# A helical minibinder on an ArnR1-like winged helix domain

The starting design is a 93-residue helical minibinder that rests three of its helices against the target, an ArnR1-like winged helix-turn-helix domain-containing protein from a Thermoprotei archaeon. All structures and binding effects here come from prediction, not measurement.

Target: MKKRSAYDIYADVLKVVKALGYASITKISYGAELPVDRAKKAVNVLLRAGLLEKRVKGGRVFYTVTGRGLEYLEIYFKLKEYLKNVEKSTSNQY

Starting design: SSSAAIERVIREFVQFMRENRGLLSDDAGRRAEFRRRFLYFFRKMKSEYGSAISKRTLQLIAFIVFQYEYEDPEFEAELFEFLEEFEEEEEEE

A model of the two together, with the target as the first chain:
């Protein structure tokens, strides 16, 4: 299993839910490549942070991305871009 | 633009965390010092970038950067409490 940092996992979950519009734990587990128990833990963090919203319809639970969740993805990609540029300027990859 | 401002703020939060994460320990005095430094730093960021970046966005930057710079499950839980506390204290000054 590929090891990811927590903030990468949160971004992957948010990307899956964003792409689907709404997602169950099972769809999040599959799309973010997480065991169900890890997907549940990640979703709980994202709910507490206000990045996901829980919805219940017809007795079934699913999740949607909030406006803050979309902003998380924007900031996440900017951070990754910054770190990539810093690494490039300090390394001799050629 | 606000995109460039976000990038500058990300650098500031990375620097802050790298200089101060050593204060994140079991010692209550050190944790209190970290909170004092973060409050001052966060107010500075609001003052310098507040016209371009909302308080809400600054908090989200902190949430992401701090987890990147200090990956620890216990810190993650404390970070939620910590950020919630600081939101209200900023209105005093």
């Amino acid at each position: 299993m590929k090891k990811r940092s927590a903030y990468d996992i949160y971004a992957d979950v948010l990307k899956v839910v964003k792409a689907l519009g709404y997602a169950s734990i099972t769809k999040i587990s599959y799309g973010a490549e997480l065991p169900v128990d890890r997907a549940k833990k990640a979703v709980n963090v994202l709910l507490r942070a206000g990045l996901l919203e829980k919805r219940v319809k017809g007795g079934r639970v699913f999740y949607t991305v909030t406006g803050r969740g979309l902003e998380y993805l924007e900031i996440y990609f900017k951070l990754k871009e910054y770190l990539k540029n810093v690494e490039k300027s300090t390394s001799n990859q050629y | 633009s606000s995109s460039a401002a976000i990038e500058r703020v990300i650098r500031e939060f990375v620097q802050f965390m790298r200089e101060n994460r050593g204060l994140l320990s079991d010692d209550a005095g050190r944790r209190a010092e970290f909170r004092r430094r973060f409050l001052y730093f966060f107010r500075k960021m609001k003052s310098e970038y507040g016209s371009a970046i909302s308080k809400r966005t600054l908090q989200l930057i902190a949430f992401i950067v701090f987890q990147y710079e200090y990956e620890d499950p216990e810190f993650e839980a404390e970070l939620f409490e910590f950020l919630e506390e600081f939101e209200e204290e900023e209105e005093e000054e």

Binder helix 1 lies along target Lys78, Leu79 and Tyr82. Helix 3 presents Leu60, Ile61, Phe63, Ile64 and Val65 to a largely hydrophobic surface around target Tyr72, Ile75 and Leu79, and helix 4 reaches target Tyr10, Val45, Arg48 and Ala49.

Below, residues belong to the binder unless labelled as the target's. Each mutant is built on, and compared with, the best design so far, called the incumbent.

## Helix 4 and the face of helix 3

With p.Phe80Leu, predicted binding improves. Leucine keeps the phenylalanine's contacts with target Val45, Arg48 and Ala49, and Glu76 now packs against target Tyr10. A smaller hydrophobic side chain probably fits this patch more comfortably. This mutant becomes the incumbent.

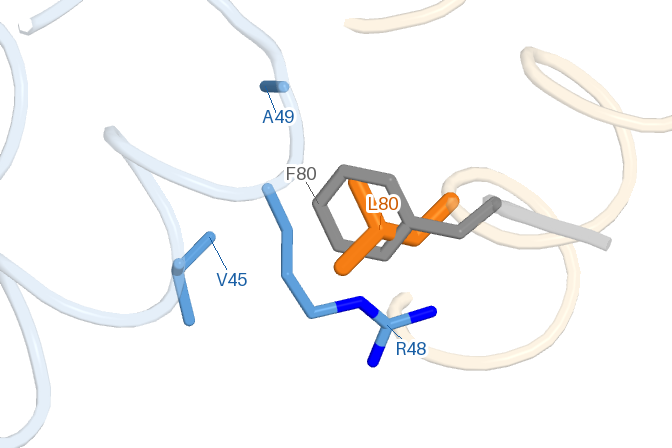
p.Phe80Leu beside target Val45, Arg48 and Ala49, with the old side chain gray, the new one orange and target residues blue. In every panel, a dashed line is a polar contact in that particular model; the discussion ignores those that don't recur across predictions.

Under p.Ile64Thr/p.Leu83Trp/p.Glu84Arg, computed affinity goes down sharply, and no reliable bound structure emerges. In the incumbent, Ile64 rests on target Tyr72 and Ile75, Leu83 grazes target Ala49 and Arg68, and Glu84 forms a salt bridge with target Arg48. Lost hydrophobic surface, added bulk or charge repulsion could each be responsible.

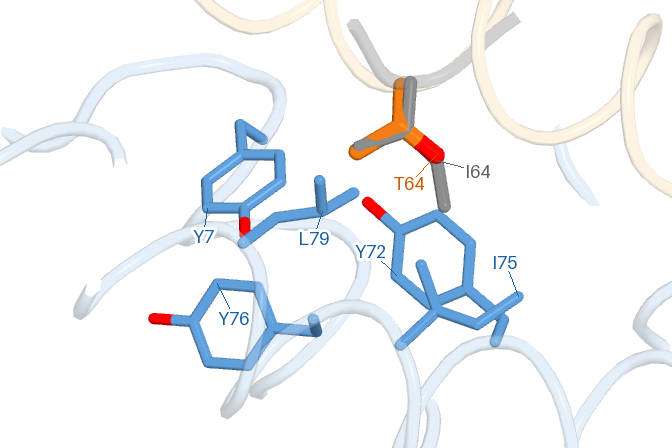
p.Ile64Thr near target Tyr72, Ile75 and Tyr76.

It seems from the model that p.Val65Ile binds less strongly than the incumbent. Both side chains touch target Leu79, and Ile64 even gains a contact with target Tyr7. The contacts do not explain the loss, though the extra carbon may crowd a snug site.

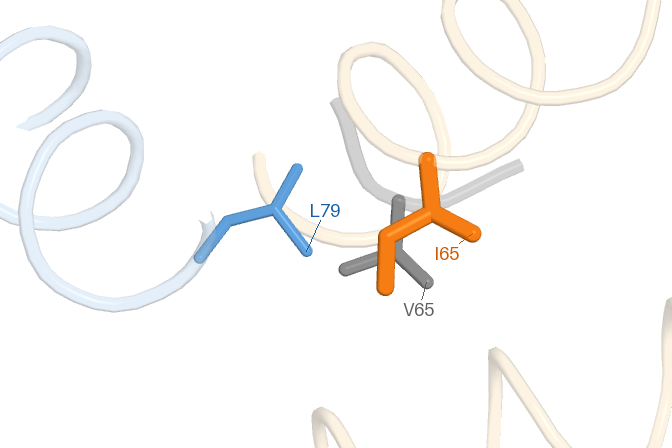
p.Val65Ile beside target Leu79.

Versus the incumbent, p.Tyr68Leu is predicted to bind far worse. At the end of helix 3, the tyrosine covers target Tyr7, Leu79 and Leu83. Leucine gives up target Leu79, while Ile64 again picks up target Tyr7. So modest a rearrangement does not readily account for so large a drop.

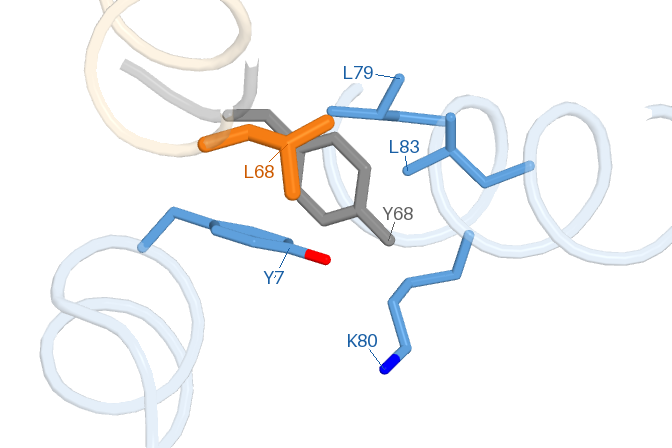
p.Tyr68Leu among target Tyr7, Leu79 and Leu83.

## Helix 3 and the loop that follows

Basically, p.Tyr40Asp/p.Tyr68Gly/p.Glu71Asp pushes predicted binding upward. Position 40, in helix 2, makes no lasting target contact either way. Gly68 only brushes target Tyr7, and Asp71, in the loop, still touches target Ser5 but loses the glutamate's hydrogen bond to it. Meanwhile Ile64 gains target Tyr76.

Helix 3 may be settling differently, but no single mutation can take the credit. Evidently the ring at position 68 is dispensable in this combination. All three mutations are carried forward in the new incumbent.

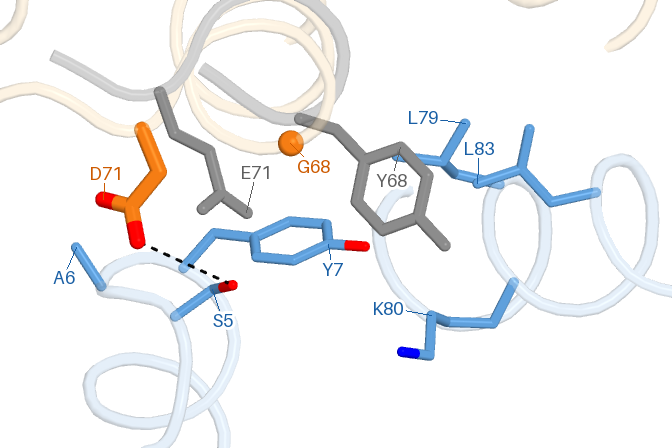
p.Tyr68Gly/p.Glu71Asp near target Ser5, Tyr7, Leu79 and Leu83.

With p.Ile64Ser/p.Gln67Asn/p.Ala77Leu, modelled binding weakens greatly, and the binder cannot be placed with confidence. The mutations shorten both Ile64, which sits on target Tyr72, Ile75 and Tyr76, and Gln67, which sits on target Tyr10. Ala77 has no persistent contact to lose. The change at 64 is a plausible cause, but this mutant does not isolate it.

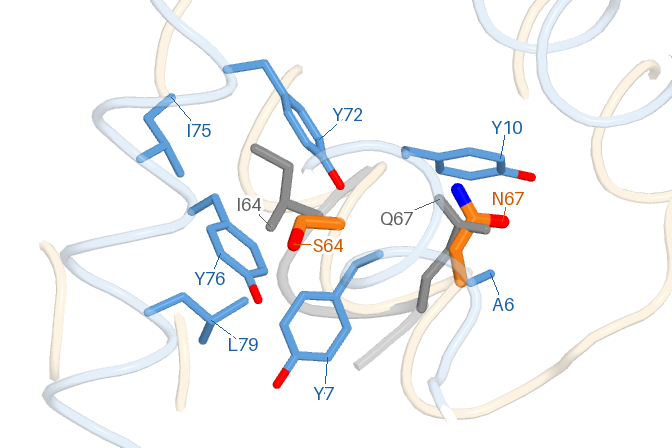
p.Ile64Ser/p.Gln67Asn near target Tyr10, Tyr72, Ile75 and Tyr76.

Under p.Asp26Gly/p.Val65Ile/p.Glu76Gln, predicted affinity goes down. Loop position 26 stays clear of the target, and Ile65 still meets target Leu79. Glu76 hydrogen-bonds to target Tyr10 and packs against it and target Val45, whereas glutamine merely skims target Ala6. Ile10 also loses target Ile75, and Ile64 loses target Tyr76. Since p.Val65Ile was unfavorable alone, it may contribute here too.

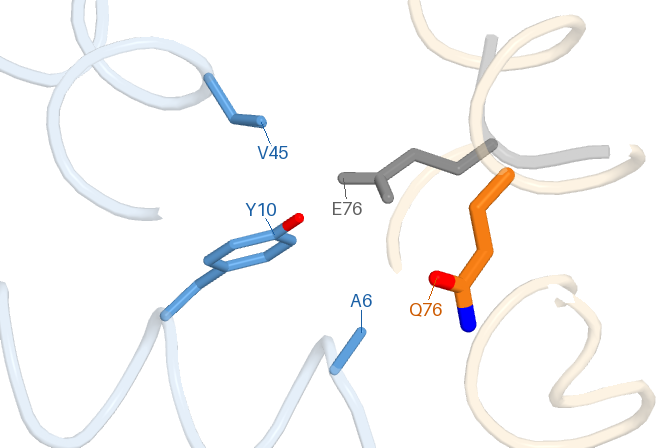
p.Glu76Gln near target Ala6, Tyr10 and Val45.

The p.Gly22Asp/p.Ile64Lys/p.Glu69Ala mutant seems, by prediction, to bind far less strongly than the incumbent, and its placement is uncertain. Gly22 has no stable target contact, and Glu69 only grazes target Leu83. Suspicion therefore falls on Lys64, which would bring a charge onto a hydrophobic surface.

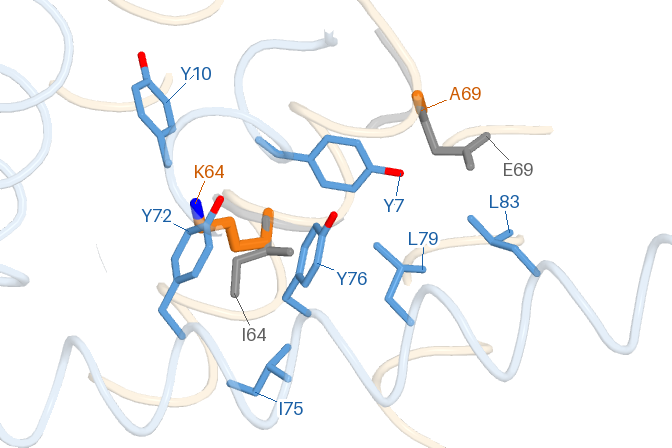
p.Ile64Lys/p.Glu69Ala laid onto the earlier design's pose, near target Tyr72, Ile75, Tyr76 and Leu83.

Versus the incumbent, p.Gln67Asn is expected to bind about equally well. The shorter amide trades packing on target Tyr10 for light contact with target Tyr7 and Tyr10, suggesting that this packing contributes little. The incumbent keeps Gln67.

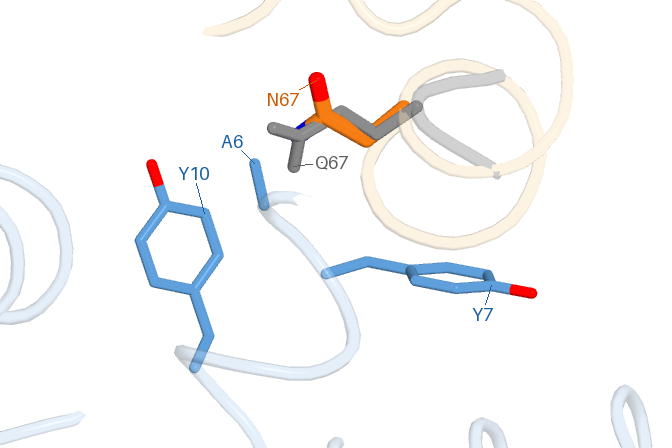
p.Gln67Asn near target Ala6, Tyr7 and Tyr10.

Basically, p.Ile64Ser pushes computed binding steeply downward, leaving no trustworthy bound structure. Here the position is tested alone. A small polar serine presumably cannot cover target Tyr72, Ile75 and Tyr76 as isoleucine does. This would suffice to explain the earlier triple mutant containing it, and it fits the threonine and lysine results.

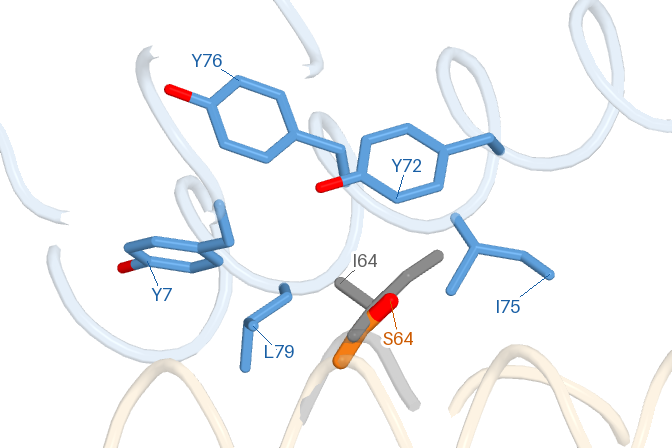
p.Ile64Ser laid onto the earlier design's pose, near target Tyr72, Ile75 and Tyr76.

## Helix 1 and its neighbours

With p.Arg11Gln/p.Leu60Gln/p.Ile64Met, predicted binding weakens greatly. Gln11 keeps the arginine's contact with target Tyr82. Gln60 retains target Tyr72 and Ile75 but exchanges target Glu71 for target Arg68, hydrogen-bonding to its backbone. Met64 extends the isoleucine's reach to target Tyr7 and Leu79, while Ile6 loses target Lys78 and Glu76 stops packing on target Tyr10.

Touching more residues is not the same as fitting better. A polar amide at 60 or a flexible chain at 64 may be costly, but their effects cannot be separated.

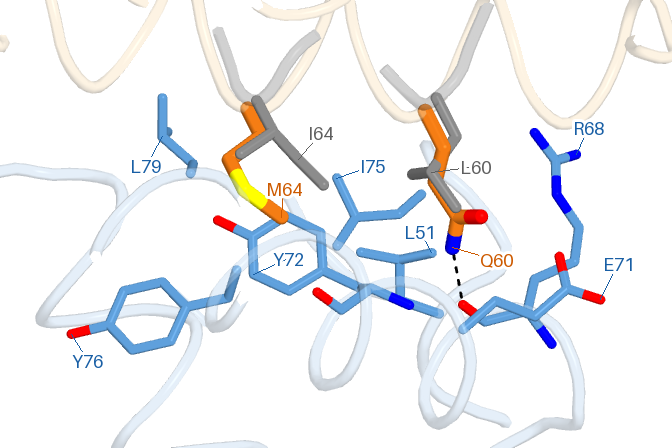
p.Leu60Gln/p.Ile64Met near target Arg68, Tyr72, Ile75 and Tyr76.

Under p.Ile6Asp/p.Ile10Glu/p.Arg56Gln, modelled affinity falls steeply, with no dependable binding geometry. Ile6 lies against target Lys78, and Ile10 against target Ile75, Lys78 and Leu79. Acids might seem good partners for a lysine, but the isoleucines probably use its hydrocarbon stem. Removing the like-charge pairing of helix 3's Arg56 with target Arg68 does not rescue the combination.

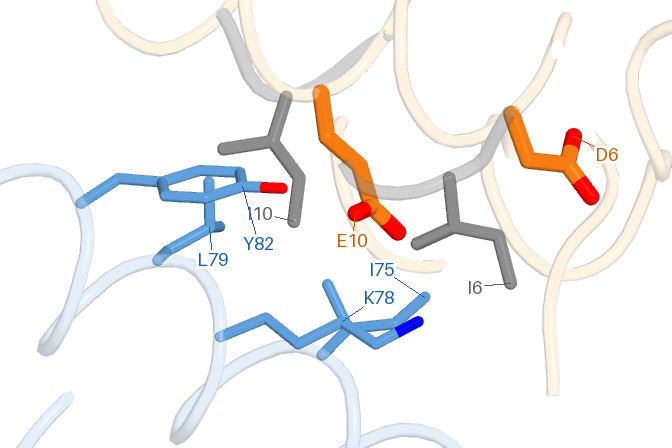
p.Ile6Asp/p.Ile10Glu near target Ile75, Lys78, Leu79 and Tyr82.

It seems that p.Glu76Gln alone is predicted to bind about as strongly as the incumbent. Glutamine loses the hydrogen bond to target Tyr10 and only brushes that residue and target Ala6. Gln67 gains target Tyr7, and Phe63 loses target Tyr10. The hydrogen bond thus looks dispensable, which further implicates Ile65 in the earlier combination. Glu76 stays.

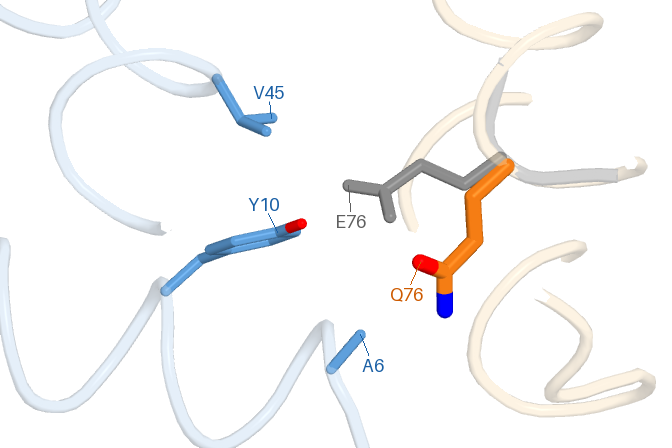
p.Glu76Gln near target Ala6, Tyr10 and Val45.

Versus the incumbent, p.Val14Ile binds about equally well in the model. This helix 1 position keeps target Tyr82 and swaps target Leu83 for target Leu79. One hydrophobic contact apparently substitutes for another, and Val14 is retained.

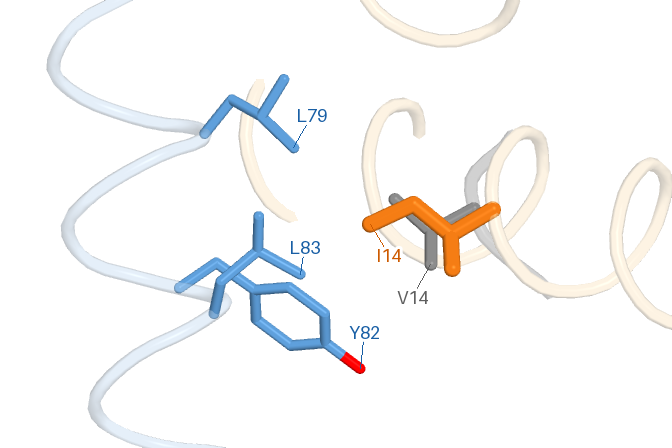
p.Val14Ile near target Leu79, Tyr82 and Leu83.

## The polar rim

Basically, p.Ser3Ile/p.Glu76Asp/p.Glu81Asp pushes predicted binding far downward. Ile3 cannot make the serine's hydrogen bond to target Lys78. Glu7 also loses its salt bridge to that lysine, and Ile10 loses target Ile75. Asp76 still hydrogen-bonds to target Tyr10 but no longer reaches target Val45.

Asp81 forms a salt bridge with target Arg48, which the glutamate only grazed, and Ile64 gains target Tyr7. These gains may be outweighed by a loosened helix 1 or the shorter residue at 76.

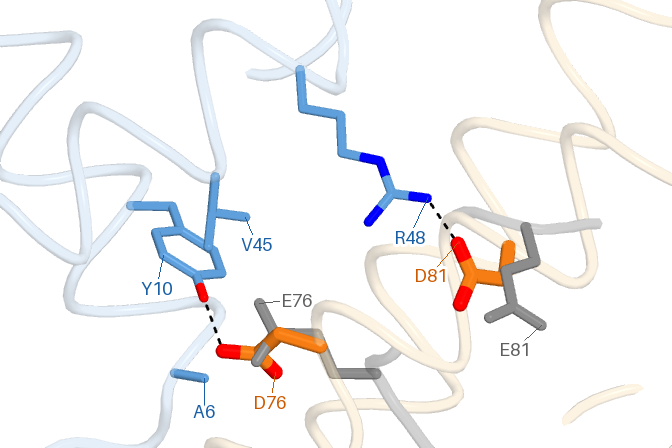
p.Glu76Asp/p.Glu81Asp near target Tyr10, Val45 and Arg48.

With p.Arg11Lys/p.Arg56His/p.Glu76Asp, computed binding weakens. Lys11 preserves the contact with target Tyr82, and at position 56 a backbone hydrogen bond replaces the like-charge contact with target Arg68. Asp76 keeps the hydrogen bond to target Tyr10 but loses the packing there and on target Val45. Ile64 shifts from target Tyr76 to target Tyr7. Aspartate may be too short, although it is never tested alone.

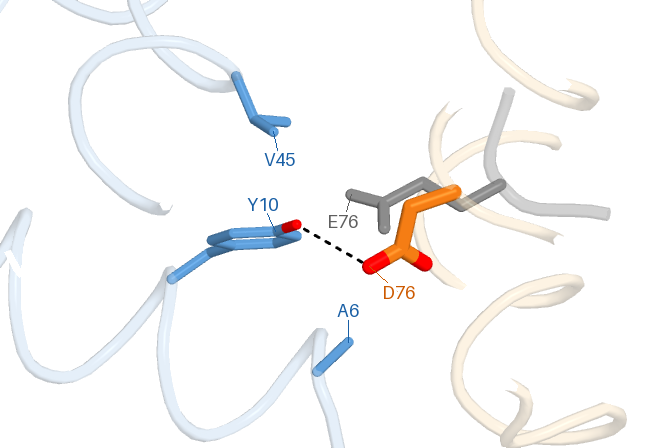
p.Glu76Asp near target Ala6, Tyr10 and Val45.

Under p.Glu76Leu, predicted affinity goes down. Leucine holds target Val45 but abandons target Tyr10, as does Phe63, and Ile10 loses target Ile75. Since glutamine is tolerated without the hydrogen bond, this site probably prefers a long polar side chain over a branched hydrophobic one.

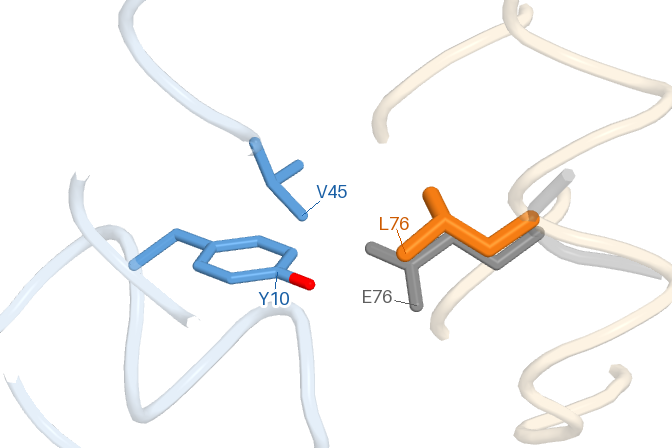
p.Glu76Leu near target Tyr10 and Val45.

The p.Glu7Arg/p.Arg56Met/p.Leu80Trp mutant seems, by prediction, to bind much less strongly than the incumbent, and no convincing complex emerges. Arg7 would put a positive charge where glutamate pairs with target Lys78, while Met56 removes one beside target Arg68. Trp80 brings a large ring to the patch at target Arg48 and Ala49, where leucine outperformed phenylalanine. Repulsion and crowding are both plausible causes.

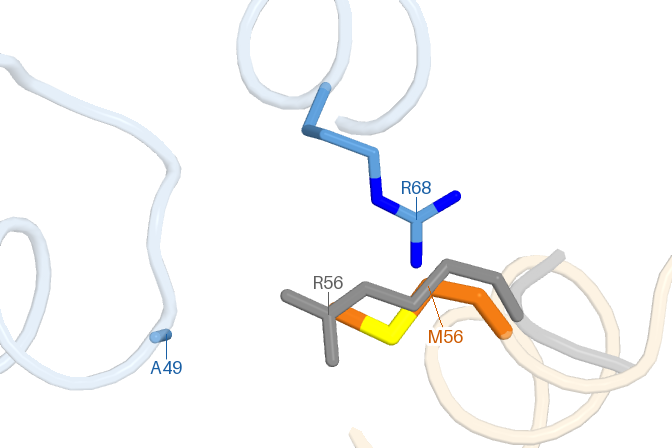
p.Arg56Met laid onto the earlier design's pose, near target Ala49 and Arg68.

## What the target asks of a binder

The best design overall is p.Tyr40Asp/p.Tyr68Gly/p.Glu71Asp/p.Phe80Leu. It is predicted to bind far better than the starting design, and its interface is modelled with confidence.

Final design: SSSAAIERVIREFVQFMRENRGLLSDDAGRRAEFRRRFLDFFRKMKSEYGSAISKRTLQLIAFIVFQGEYDDPEFEAELLEFLEEFEEEEEEE

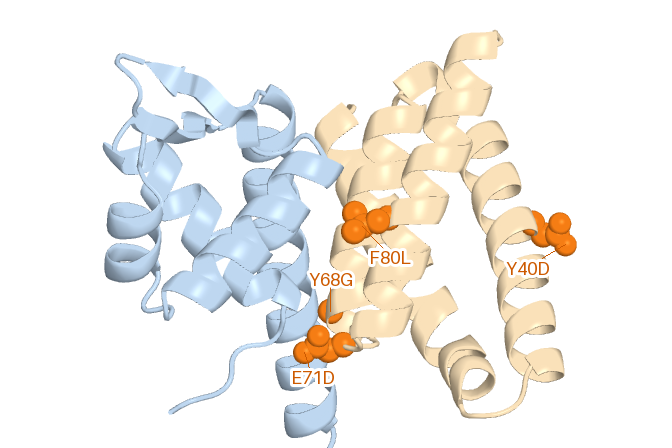
The final complex, with the target pale blue, the binder pale orange and the side chains that differ from the start shown as orange spheres.

The predictions favor a closely fitted hydrophobic centre on target Tyr72, Ile75, Tyr76 and Leu79. Ile64 is the clearest anchor, and valine suits position 65 better than isoleucine. Leu60, Ile6 and Ile10 look worth keeping hydrophobic, though they were changed only in combinations. Position 14 accepts valine or isoleucine, and position 80 prefers leucine to phenylalanine.

At the rim, the predictions favor glutamate or glutamine at 76 and tolerate either amide at 67. They are consistent with keeping Ser3 and Glu7 beside target Lys78, and Glu84 beside target Arg48. Gly68 and Asp71 are supported only as a set with Asp40.

The changes they disfavor are small or polar residues at 64, extra bulk at 65 or 80, leucine at 68 or 76 and, less certainly, aspartate at 76 or acids on the hydrophobic face of helix 1.